Side-chain swaps in an antibody Fv designed against a HypC/HybG/HupF chaperone

An isoleucine sits in a short loop between two strands of the target, a bacterial hydrogenase formation chaperone of the HypC/HybG/HupF family. The site also includes a stretch of mixed hydrophobic and basic residues and an acidic C-terminal tail. However plausible they look, the structures and binding effects described here are computed, not measured.

Target sequence: MCLSIPSQVVELHAGQESVTVDTMGVKRKVSSHLMSEPLALGDYVLIHIGFVMNKIDKADALESLALYQEIVEKLEQEENVS

Starting Fv: VH: QVQLQESGPGLVKPSETLSLTCTVSGFSISNAVIHWVRQAPGKGLEWLGVIFGDETRIYNTPFTSRLTISVDTSKNQFSLKLSSVTAADTAVYYCARERFFILQHWGQGTLVTVSS VL: EIVLTQSPDFQSVTPKEKVTITCRASQSVDSNLHWYQQKPDQSPKLLIKHASTLQSGIPSRFSGSGSGTDFTLTINSLEAEDAATYYCQQSFDMPLTFGQGTKLEIK

HC and LC mark the binder's heavy and light chains, each numbered sequentially, and residues without a prefix belong to the target. At the start, CDR-H2 surrounds Ile49, CDR-H3 meets Thr23, Met24, Val26, Arg28 and Glu79, and the LC lies along Val26 to Lys29. Each step modifies the current lead, initially the starting Fv.

Step 1. HC p.Asn31Trp/p.Phe101Glu scores below the starting Fv and is dropped. HC Asn31 in CDR-H1 has no lasting target contact, whereas HC Phe101 in CDR-H3 rests against Thr23, Val26 and Arg28. Neither replacement can be placed reliably. A carboxylate may suit this partly nonpolar patch poorly, but the bulky tryptophan could also contribute.

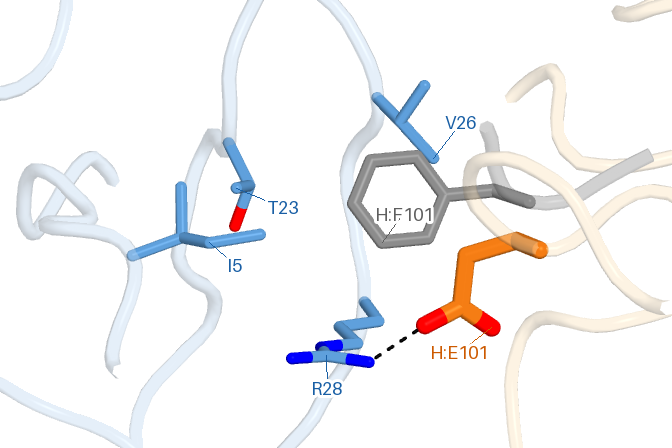
HC p.Phe101Glu is shown with the old side chain in gray, the new one in orange, and target Ile5, Thr23, Val26 and Arg28 in blue. Throughout, dashed lines are the polar contacts of just the one model drawn; the text counts only contacts that most of the models share.

Step 2. HC p.Asp54Pro is predicted to improve binding and becomes the current lead. The CDR-H2 aspartate hydrogen-bonds to His48, while proline makes no persistent contact. HC Phe52 gains packing against His48, and HC Thr56 leaves Ile49. Proline may restrain the loop usefully, though the contacts alone do not explain the gain.

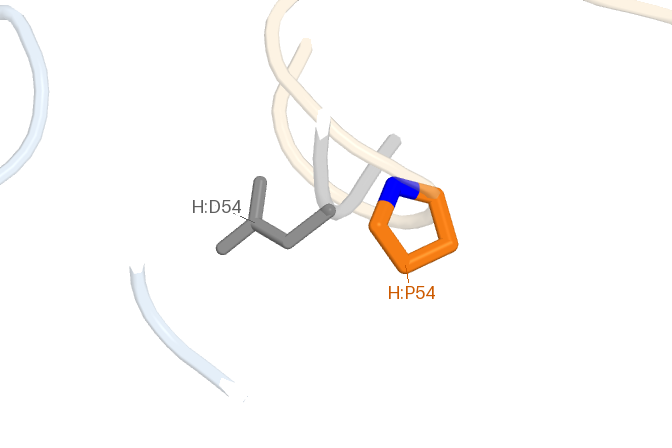
HC p.Asp54Pro is shown with the old binder laid onto the new pose and no target residue near enough to draw.

Step 3. With HC p.Phe52Ile/LC p.Asn32Ser, computed binding goes down, and the current lead stands. The CDR-H2 phenylalanine touches Leu3, His48 and Ile49, but isoleucine reaches only Ile49, which LC Met94 now also meets. In CDR-L1, serine preserves the asparagine's hydrogen bond to the Lys27 backbone. The loss cannot be assigned to either swap.

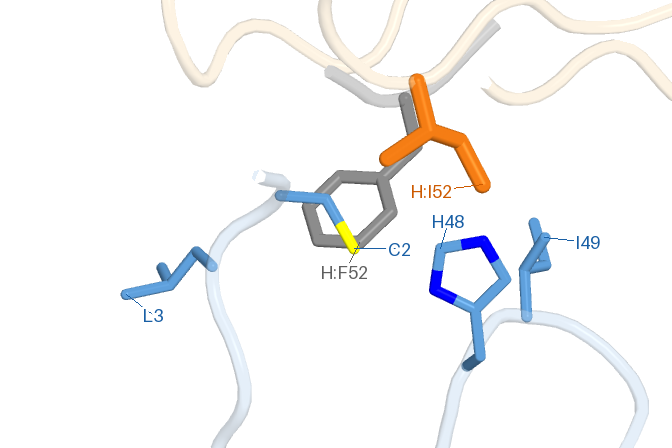
HC p.Phe52Ile appears beside Cys2, Leu3, His48 and Ile49.

Step 4. HC p.Asn31Thr/p.Phe52Tyr leaves computed binding about unchanged and is not kept. HC residue 31 trades a glancing contact with Leu3 for one with Met1. Tyrosine loses Leu3 but still covers His48 and Ile49, suggesting that the Leu3 contact matters little.

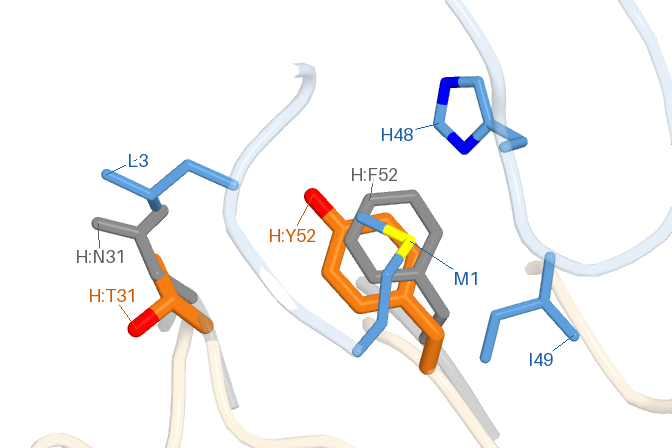
HC p.Asn31Thr/p.Phe52Tyr is drawn with Met1, Leu3, His48 and Ile49.

Step 5. HC p.Thr56Ile/p.Arg99Ile is predicted to boost binding greatly, and both swaps are carried forward. In CDR-H2, HC Ile56 gives up the threonine's hydrogen bond to His48 but extends its packing from His48 to Ile49. In CDR-H3, HC Ile99 keeps the arginine's contact with helical Leu75 and loses its salt bridge to Glu79. The pose shifts, and the HC N-terminus engages the tail further: HC Gln1 meets Val81, while HC Val2 touches Glu78 and forms a backbone hydrogen bond with Glu79. These contacts may outweigh the lost polar bonds.

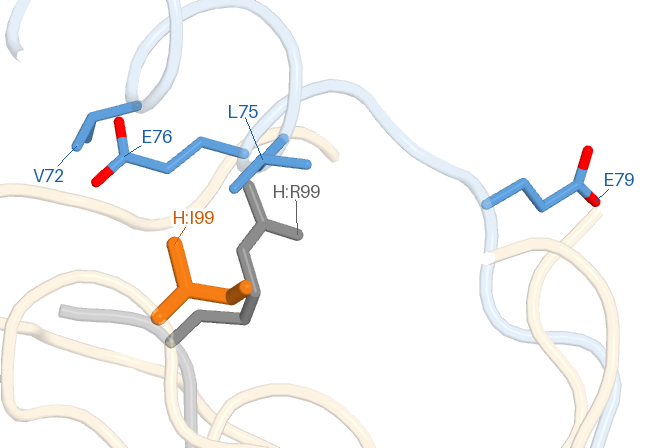
HC p.Arg99Ile is shown near Val72, Leu75, Glu76 and Glu79.

Step 6. HC p.Phe52Trp/LC p.His50Met is predicted to impair binding and is discarded. Tryptophan adds Cys2 to the phenylalanine's partners, and in CDR-L2 methionine lies against Val26 as histidine does. Elsewhere, HC Gln104 loses its packing with Glu76, as does LC Asn32 with Val26. Either swap might unsettle the surrounding fit.

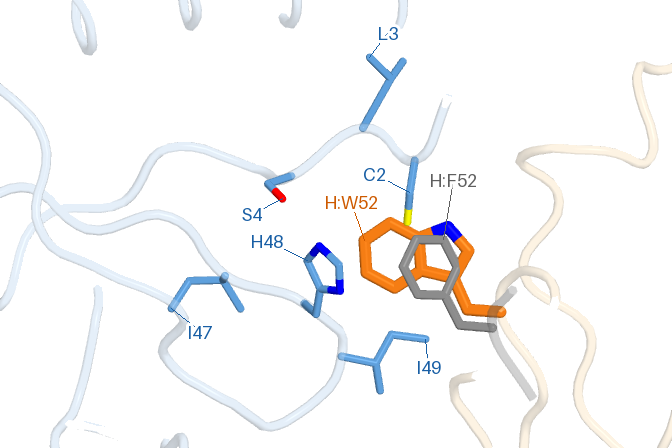
HC p.Phe52Trp appears with Cys2, Leu3, His48, Ile49 and their neighbors.

Step 7. HC p.Phe52Ala/LC p.Asn32Ser scores about level with the current lead, which stays. Alanine retains only Ile49, and serine keeps the Lys27 backbone bond while losing Val26. The ring thus seems dispensable here. The contacts do not explain why this pair fares differently from that of step 3, although the parent design differs.

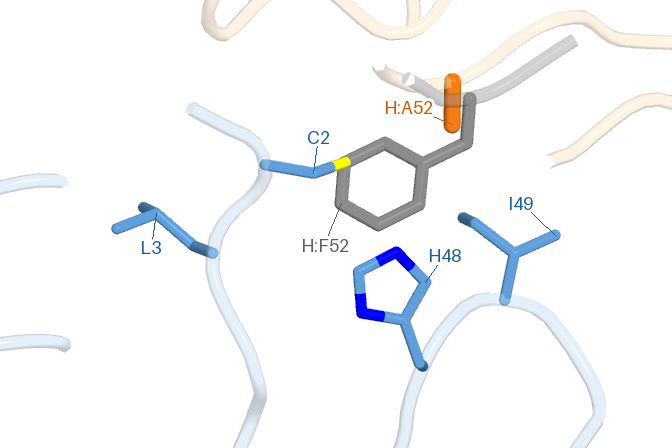
HC p.Phe52Ala is drawn beside Cys2, Leu3, His48 and Ile49.

Step 8. With HC p.Gln104Leu/LC p.Asp30Ser, computed binding goes up, and the pair joins the current lead. The CDR-H3 leucine stays against Glu76 without the glutamine's hydrogen bond to its backbone. The CDR-L1 serine stays against Lys27 without the aspartate's salt bridge, and HC Ile56 gains Phe51. The lost polar bonds may barely repay the cost of shedding water.

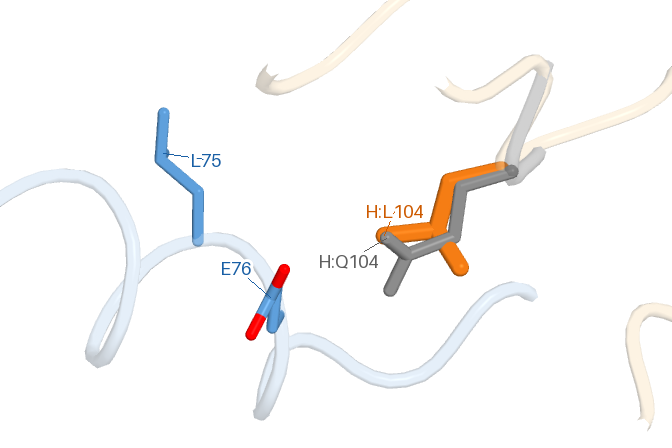
HC p.Gln104Leu is shown next to Leu75 and Glu76.

Step 9. HC p.Phe100Val/LC p.His50Trp scores far below the current lead and is dropped. HC Phe100 in CDR-H3 spans Thr23, Met24, Val26 and helical Val72, whereas valine reaches only Met24 and Val72. LC Trp50 maintains the histidine's Val26 contact. An underfilled hydrophobic hollow is a likely cause, though the larger LC ring may share the blame.

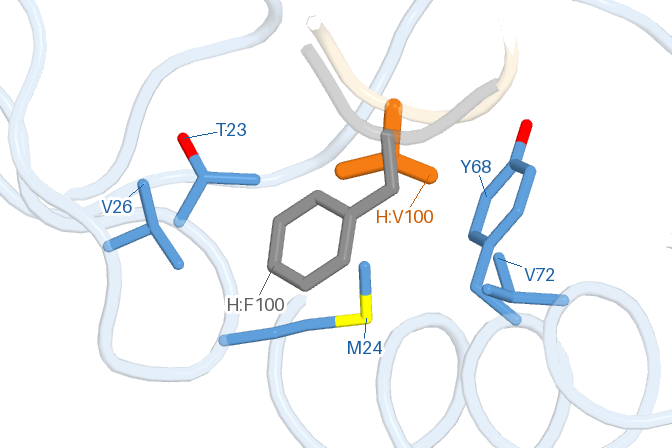
HC p.Phe100Val appears among Thr23, Met24, Val26, Tyr68 and Val72.

Step 10. HC p.Ile99Arg is predicted to diminish binding sharply, so isoleucine stays. Arginine still touches Leu75 but does not recover its Glu79 salt bridge, and HC Val2 loses Glu78 and its backbone bonds with Glu79 and Val81. This single reversal isolates the value of HC Ile99, which probably lets the HC N-terminus pair with the tail.

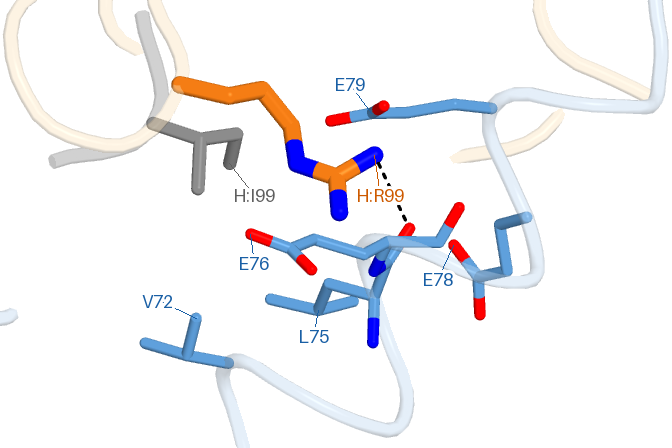
HC p.Ile99Arg is drawn with Val72, Leu75, Glu76, Glu78 and Glu79.

Step 11. After HC p.Pro54Asp/LC p.Ser30Asp, computed binding holds roughly steady, and the current lead remains. Neither side chain at HC position 54 has a stable target contact, while LC Asp30 restores the Lys27 salt bridge. Unless the reversals cancel, both positions now matter little, which hints that HC Leu104 supplies the gain in step 8.

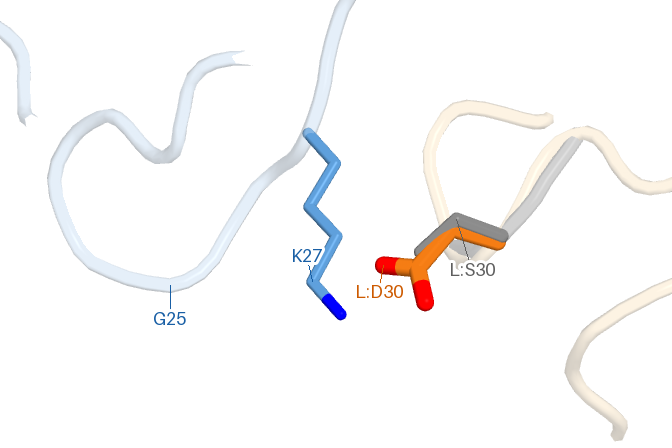
LC p.Ser30Asp is shown beside Gly25 and Lys27.

Step 12. HC p.Phe100Pro is predicted to impair binding and is set aside. Proline keeps Val72 but exchanges Thr23, Met24 and Val26 for Ile5 and Tyr68. The salt bridge from HC Glu98 to Arg28 also disappears. Proline probably both uncovers the surface around Val26 and distorts CDR-H3.

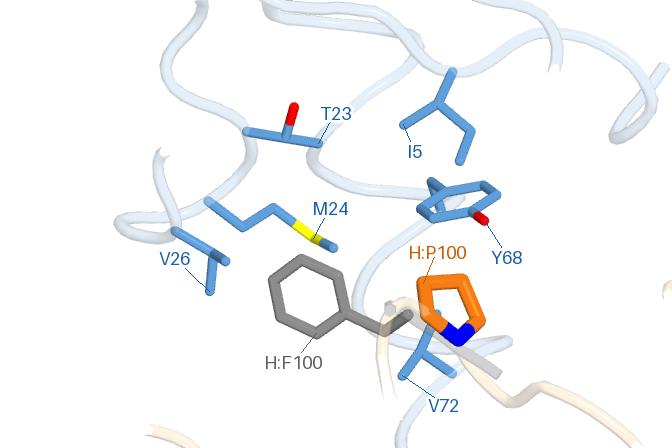
HC p.Phe100Pro appears with Ile5, Thr23, Met24, Val26, Tyr68 and Val72.

Step 13. With HC p.Phe100Tyr/LC p.Phe92Leu, computed binding goes down, and neither swap is kept. Tyrosine preserves the phenylalanine's packing and adds hydrogen bonds to the Thr23 and Met24 backbone. In CDR-L3, leucine keeps Lys27, Arg28 and the backbone bond with Lys29, but no longer packs against Thr20 or Lys29. The cost could lie in that smaller footprint or in burying the hydroxyl.

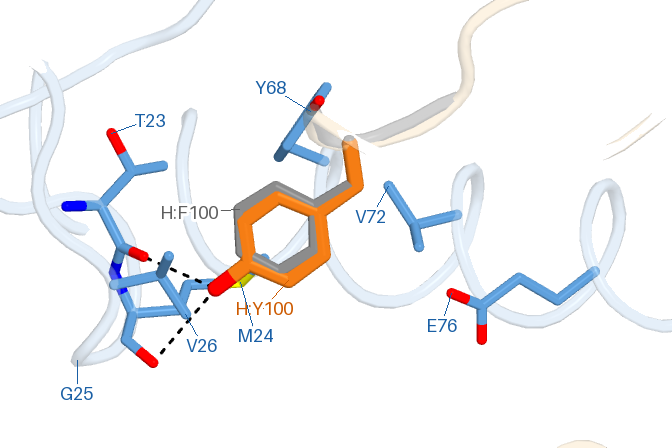
HC p.Phe100Tyr is drawn with Thr23 to Val26, Tyr68, Val72 and Glu76.

Step 14. HC p.Phe52Ala/p.Ile58Leu scores about the same as the current lead and is not adopted. Alanine loses Cys2 but retains His48 and Ile49. Further along CDR-H2, HC Ile58 rests against Ile49 and Phe51, whereas leucine only grazes Ile49. This patch apparently tolerates lighter packing.

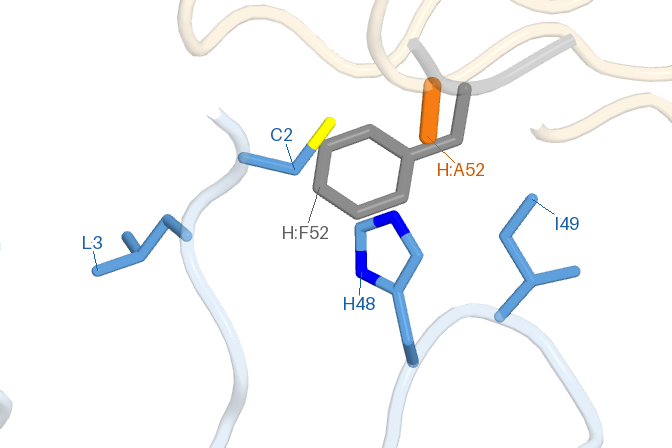
HC p.Phe52Ala is shown with Cys2, Leu3, His48 and Ile49.

Step 15. LC p.Gln55Asn makes little difference to computed binding, so glutamine stays. This CDR-L2 residue only brushes Glu76, and the shorter asparagine holds no steady contact. HC Leu4 loses its hydrogen bond to Ser82 and HC Ile56 leaves Phe51, so these contacts seem minor.

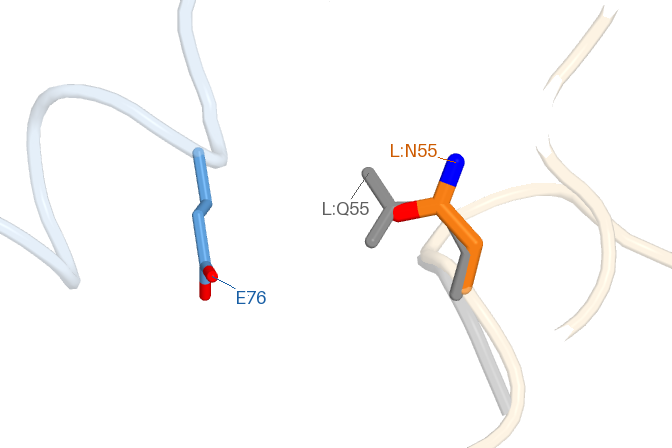
LC p.Gln55Asn appears near Glu76.

The best design overall comes from step 8. It carries HC p.Asp54Pro/p.Thr56Ile/p.Arg99Ile/p.Gln104Leu and LC p.Asp30Ser, scores far above the starting Fv, and has a confidently predicted interface.

Final Fv: VH: QVQLQESGPGLVKPSETLSLTCTVSGFSISNAVIHWVRQAPGKGLEWLGVIFGPEIRIYNTPFTSRLTISVDTSKNQFSLKLSSVTAADTAVYYCAREIFFILLHWGQGTLVTVSS VL: EIVLTQSPDFQSVTPKEKVTITCRASQSVSSNLHWYQQKPDQSPKLLIKHASTLQSGIPSRFSGSGSGTDFTLTINSLEAEDAATYYCQQSFDMPLTFGQGTKLEIK

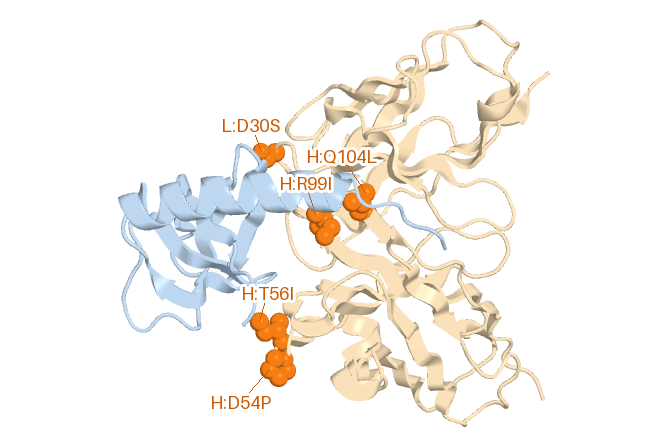
The final complex shows the target in pale blue, the binder in pale orange, and side chains that differ from the start as orange spheres.

Against this target, the predictions favor a hydrophobic core in CDR-H3. The clearest preferences are isoleucine over arginine at HC position 99, facing Leu75, and phenylalanine at HC position 100, bridging Thr23, Met24, Val26 and Val72. Paired swaps give less direct support for HC Ile56, HC Phe101, HC Leu104, LC His50 and LC Phe92. The favored pose also pairs the backbone of HC Val2 with the tail and that of LC Phe92 with Lys29, and links HC Glu98 to Arg28.

Around Ile49, the predictions favor nonpolar neighbors without requiring a ring at HC position 52. They argue against a small side chain or proline at HC position 100 and, more tentatively, a charge at HC position 101. Extra salt bridges and hydrogen bonds do not reliably raise predicted binding, so hydrophobic fit and backbone pairing with the tail are the features to preserve first.